The site on this T9SS type A sorting domain-containing protein from Pricia poses a problem of mixed chemistry. Its strands display greasy valines beside long, charged side chains, and an adjoining loop offers both a phenylalanine and exposed backbone. A binder has to cover the nonpolar surface without leaving polar groups buried and unpaired.

Target sequence: MRIFYFSLFLLLTFTLTAQEPADFLNGRKLGTSEVKLYPNPTFGGVVNILTQANADKEITVYDVFGEVVLKDQINGKTLDVSRLAPGVYVLQISEGQQTITRKLVVK

Starting design, a 71-residue helical minibinder: DDDDEEARREARRIMRRLRRLLRRLKRRLRRAIRRFLAGEDEEKNARAIRRITRAIKVIKILLELFAEDLQ

Here is the predicted structure of the unmutated complex.
């Protein structure tokens, strides 16, 4: 019976963990042409996130392993990425009811 | 022009690295699942399954985003 209990526990744990990654992915919107991120690639410092609304934004940056490496709220277009090591990142941009996903290359 | 072609070459290099990492992570995931089901270090392997699954999803998103740039 031990394997049966572990299988049930794994299913419950996997469902909760999968919901966290699913929540991340469910907010993703590919191909939106009205959001610009520049410079990209960047050598660090500041990058610009240009949207039509130019409203307050919550920015979350993930590394290739899905760990949050930067989280910031900005009330304009500039995001400070000087703390990011060189690499490839996923940016999630939340503005109003819209969530947009972009890639960022830091060199 | 030359700048556009260099950007495409860089994107292709990044995608090759991401695909290699993806293959390595898929192998690690299979190992972690096998060990978990065999009762080996169950909590450690459960954590590994969760972390590797998350990484695989992010890498697939990155591959899609870079593929869009090459269209």

Every structure and every change in binding described here is computed, and none is measured in an experiment. At the start, the binder's second helix makes most of the contacts, lying across the target's Phe65 loop and the strands bearing Val88, Val90 and Lys103. Each candidate is made from the best design so far, the current lead, and compared with it.

The binder's Leu62 rests on the target's Val88 and Val90. What does L62M do?

Result: The candidate is expected to be a much weaker binder and is dropped. It has no reliable modelled placement on the target. Methionine is also hydrophobic, but its unbranched, flexible chain may fit these valines less well.

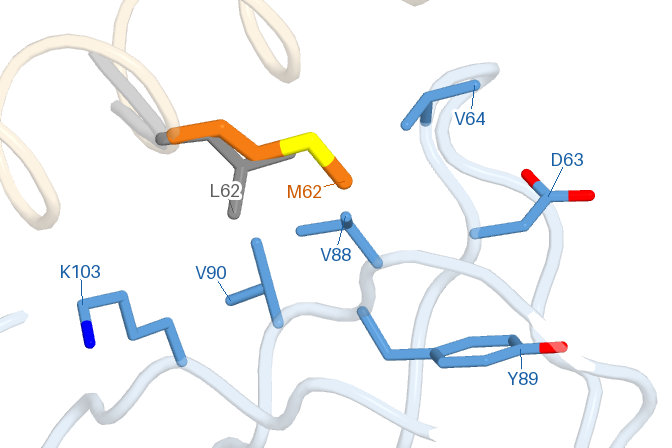
L62M laid onto the earlier design's pose near Val88 and Val90, with the old side chain gray, the new one orange and target residues blue. Here and below, any dashes link polar atoms that lie close in one sampled model; a bond that most other predictions lack is treated as absent in the text.

Phe36, in the binder's first helix, makes no consistent target contact. How does F36W fare?

Result: A stronger binder is expected, and F36W enters the lead. Trp36 has no lasting hold on the target either, so contacts do not explain the gain.

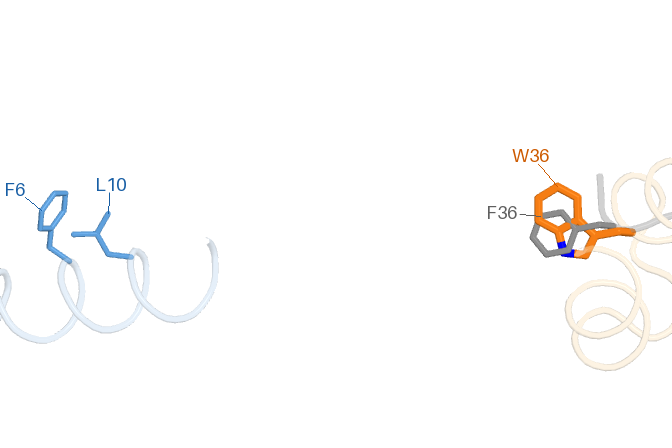
F36W with the target's Phe6 and Leu10.

In the second helix, the binder's Val58 sits against the target's loop residues Val64 and Gly66. What follows from V58M?

Result: Predicted binding is about the same, so valine stays. Met58 keeps both contacts and reaches the target's Tyr62 and Val90, while the binder's Leu62 picks up Val64. Extra nonpolar contact alone apparently buys little here.

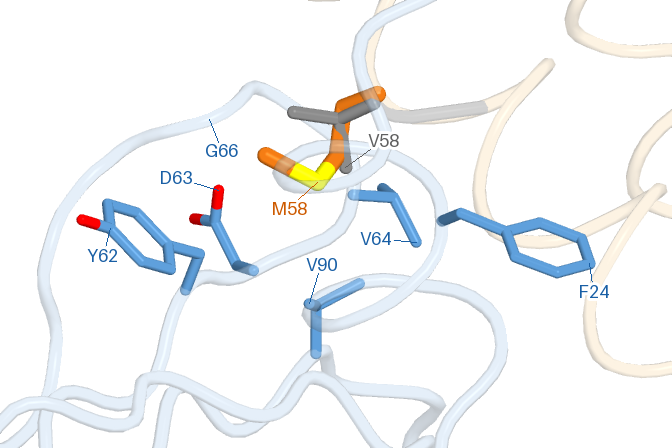
V58M with the target's Tyr62, Val64, Gly66 and Val90.

The binder's Leu62 still lies on the target's Val88 and Val90. How does L62M behave with Trp36 present?

Result: This candidate, too, is expected to bind much more weakly and is set aside. Met62 is now placed against the target's Val64, Val88, Tyr89 and Val90. Touching more residues need not mean fitting them better.

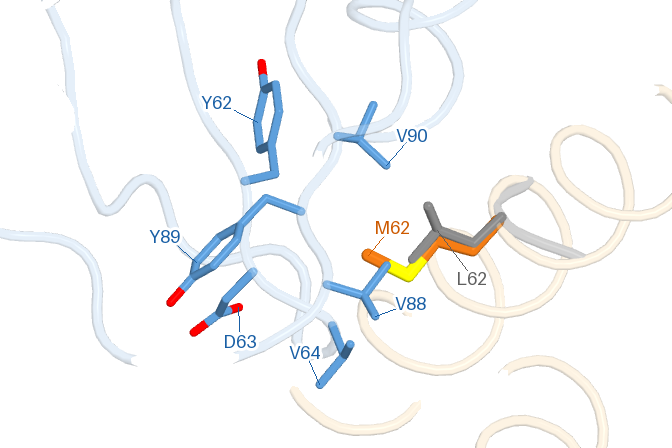
L62M with the target's Val64, Val88, Tyr89 and Val90, the old binder laid onto the new pose.

The binder's Phe66 covers the target's Val88, Lys103 and Val105. What is the effect of adding a hydroxyl through F66Y?

Result: Expected binding weakens sharply, and phenylalanine is retained. No dependable bound arrangement emerges. The hydroxyl may crowd this patch or be buried without a hydrogen-bond partner.

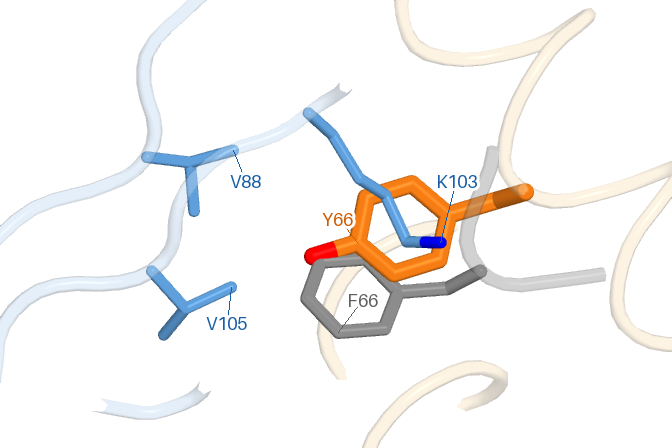
F66Y with the target's Val88, Lys103 and Val105.

Glu42 belongs to the binder's second helix and has no regular contact with the target. What happens with E42A?

Result: The candidate is expected to be a stronger binder and becomes the current lead, carrying F36W/E42A. Ala42 also stays clear of the target. Alanine's preference for helices or the removal of a charge could help indirectly, but the contacts give no explanation.

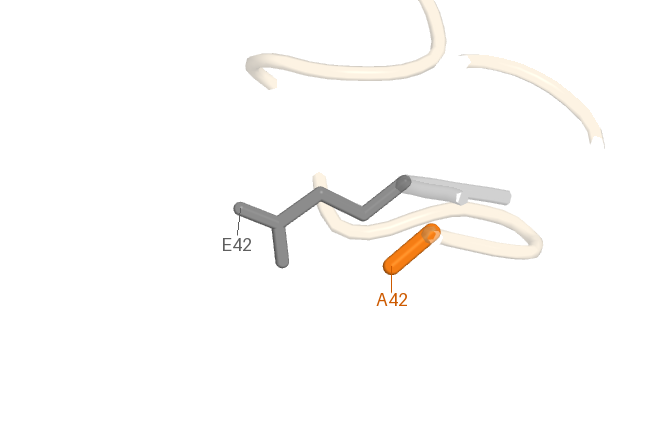
E42A, with no target residue close enough to be drawn.

In this lead, the binder's Leu62 again meets the target's Val88 and Val90. What does L62M do on the F36W/E42A background?

Result: A weaker binder is expected, and the lead stands. Met62 contacts the target's Val64, Val88, Tyr89 and Val90, while the binder's Lys57 loses touch with the target's Leu25. The penalty is smaller here, but leucine's shape still seems the better match.

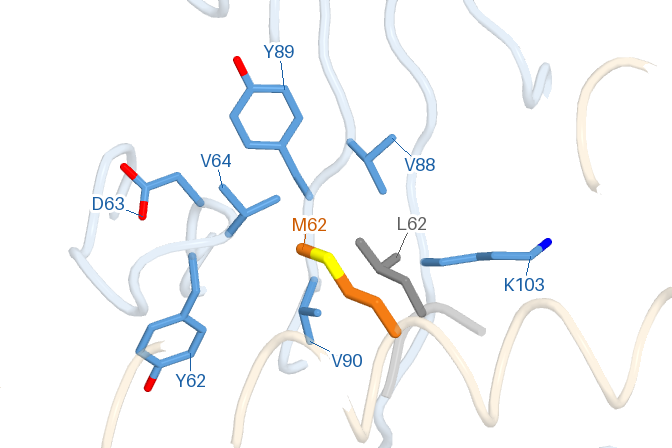
L62M with the target's Val64, Val88, Tyr89 and Val90.

The binder's Ala55, in the second helix, lies against the target's Phe65. How does A55W compare?

Result: It is expected to be a far weaker binder and is discarded. Its position on the target becomes uncertain. Alanine probably lets the helix approach the loop closely, leaving too little room for tryptophan.

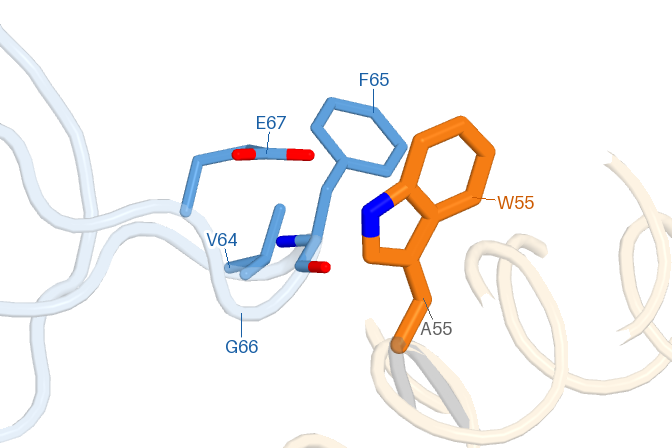
A55W laid onto the earlier design's pose, with the target's Val64, Phe65, Gly66 and Glu67.

Near the end of the second helix, the binder's Glu68 has no stable target partner. What comes of E68A?

Result: Little change in binding is expected, and Glu68 stays. Ala68 finds no partner either. The contact between the binder's Lys57 and the target's Leu25 disappears, suggesting that it contributes little.

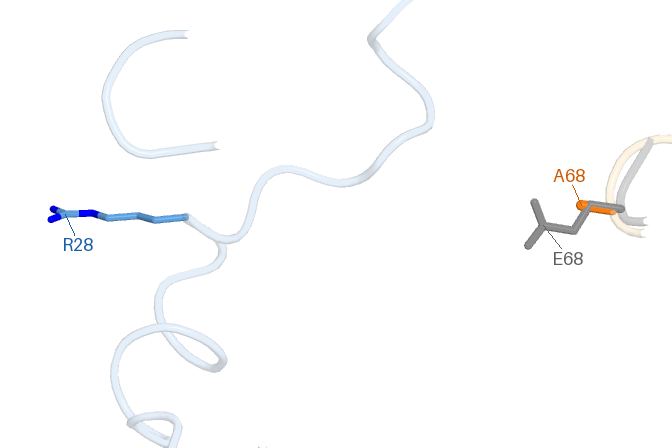
E68A with the target's Arg28.

Leu18, in the binder's first helix, only grazes the target's Val64. What does shortening it through L18V do?

Result: Predicted binding is much weaker, so leucine remains. Val18 makes no consistent target contact, and the binder's Lys57 leaves the target's Leu25. These small losses hardly explain the drop. Valine favors helices less than leucine and may disturb the binder's own packing.

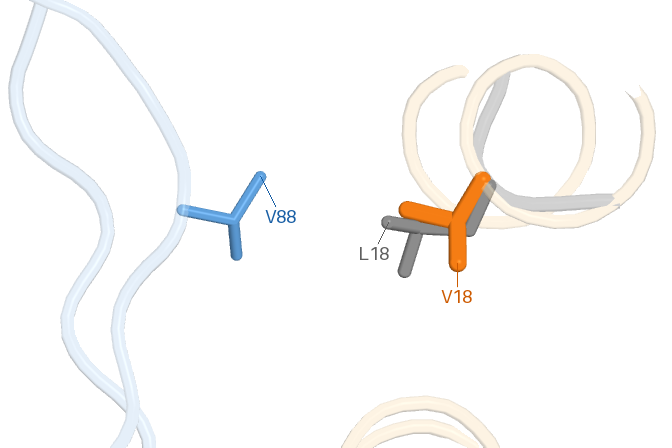
L18V with the target's Val88, the old binder laid onto the new pose.

In the current lead, the binder's Val58 touches the target's Phe24, Val64 and Gly66. How does the polar substitution V58N fare?

Result: This candidate is expected to be a stronger binder, and the lead becomes F36W/E42A/V58N. Asn58 stays against Gly66 and hydrogen-bonds to the backbone of the target's Asp63 and Val64. The Phe24 contact goes, as does that of the binder's Lys57 with Leu25. An amide can pair with exposed loop backbone as the side chains of valine and methionine cannot, which likely accounts for the gain.

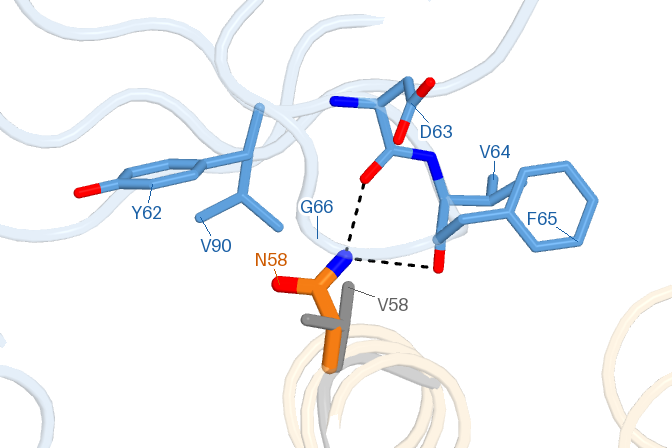
V58N with the target's Asp63, Val64 and Gly66, the old binder laid onto the new pose.

With Asn58 in place, the binder's Leu62 nestles among the target's Val64, Val88 and Val90. What does L62M do in this setting?

Result: The expectation is a much weaker binder, with no trustworthy bound position, and the substitution is rejected. The nearby hydrogen bonds apparently do not relax the preference for leucine.

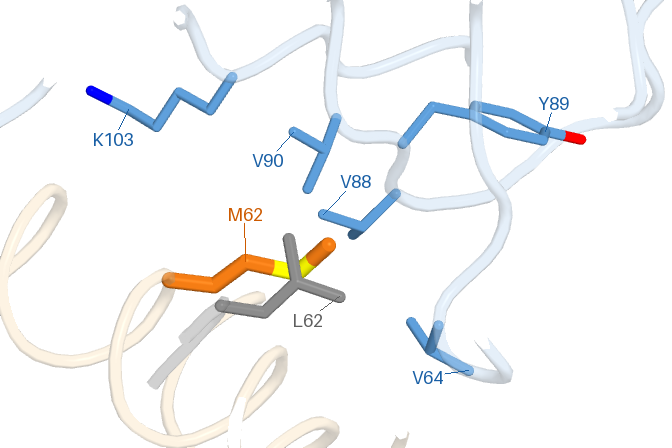
L62M with the target's Val64, Val88 and Val90.

What about L62I, which puts an isomer of leucine at the binder position touching those same valines?

Result: Expected binding falls steeply, and Leu62 is kept. The candidate cannot be placed with confidence. Isoleucine branches closer to the backbone, so together with methionine it suggests that shape matters here beyond size or greasiness.

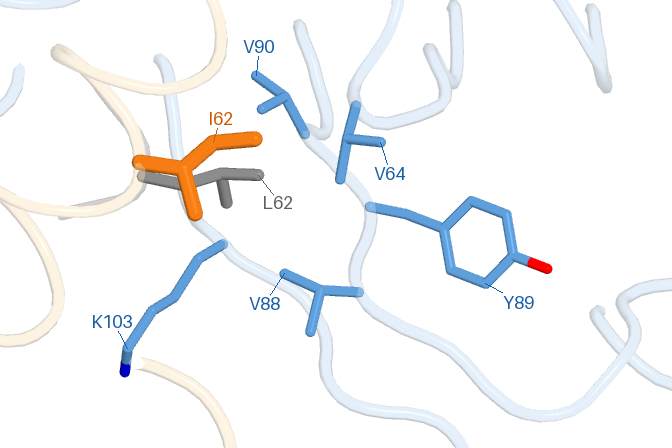
L62I with the target's Val64, Val88 and Val90.

The binder's Glu68 still lacks a steady target contact. What happens when E68Q removes its charge but keeps its length?

Result: The candidate is expected to bind about as well as the lead and is not adopted. Gln68 forms no lasting contact. As with alanine, the charge seems dispensable.

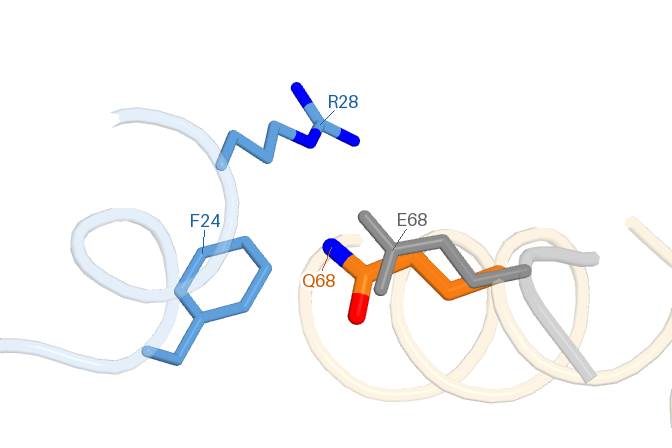
E68Q with the target's Phe24 and Arg28.

The binder's Ile61, in the second helix, initially touched the target's Phe24 and Leu25 but has no consistent contact in the current lead. What is the effect of I61F?

Result: A far weaker binder is expected, so isoleucine stays. No convincing bound arrangement is found. Contacts leave the cause open, though a rigid ring might crowd the interface or the binder's own helices.

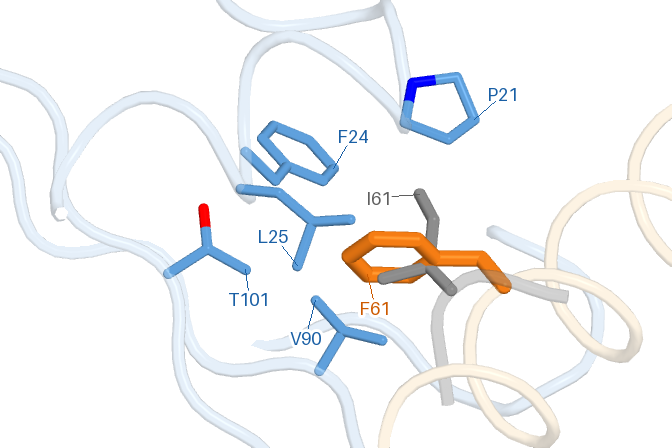
I61F with the target's Pro21, Phe24, Leu25, Val90 and Thr101.

Lys57, also in the binder's second helix, no longer holds the target's Leu25 or any other residue. How does K57N compare?

Result: Predicted binding is essentially unchanged, and the lead keeps lysine. Asn57 gains no steady partner, so an amide apparently helps only where it has something to pair with.

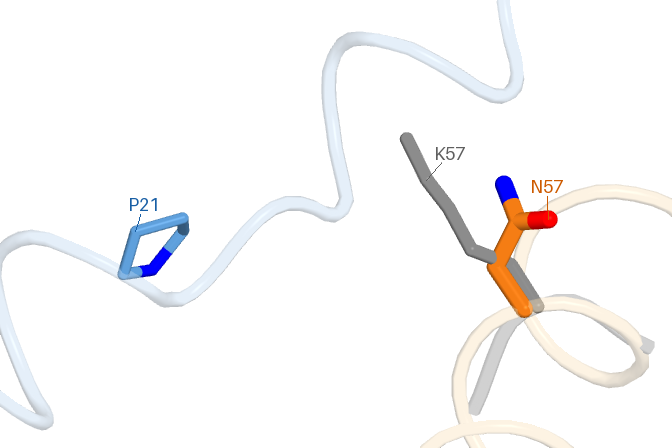
K57N with the target's Pro21.

The best design overall carries F36W/E42A/V58N. It is expected to be a much stronger binder than the starting design, and its interface is modelled with confidence.

Final sequence: DDDDEEARREARRIMRRLRRLLRRLKRRLRRAIRRWLAGEDAEKNARAIRRITRAIKNIKILLELFAEDLQ

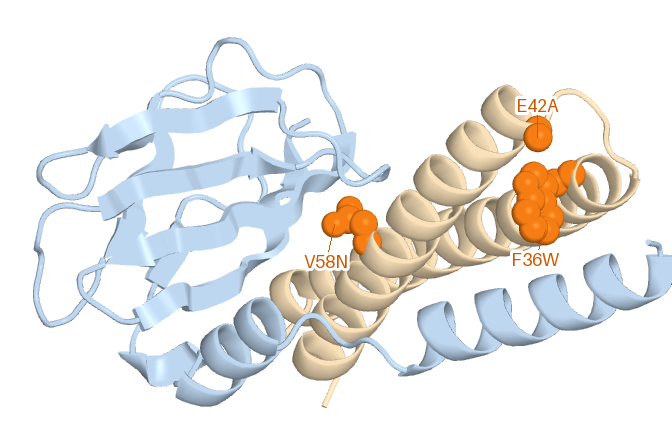
The final complex, with the target pale blue, the binder pale orange and the side chains that differ from the start as orange spheres.

The predictions favor a closely fitted nonpolar center on the binder's second helix: Leu62 on the target's Val64, Val88 and Val90, and Phe66 on Val88, Lys103 and Val105. At the target's loop, they favor small Ala55 against Phe65 and an amide at binder position 58 to pair with the backbone of Asp63 and Val64.

Around this center, in contacts not tested by substitution, the binder's Ile14, Leu21 and Leu65 add packing, while its Glu10, Arg54 and Asp69 form salt bridges with the target's Lys107, Glu67 and Lys103, respectively. Trp36 and Ala42 are favored without steady target contact, and binder positions 57 and 68 tolerate the changes tried. The predictions argue against methionine or isoleucine at binder position 62, tyrosine at 66, tryptophan at 55, phenylalanine at 61 and valine at 18.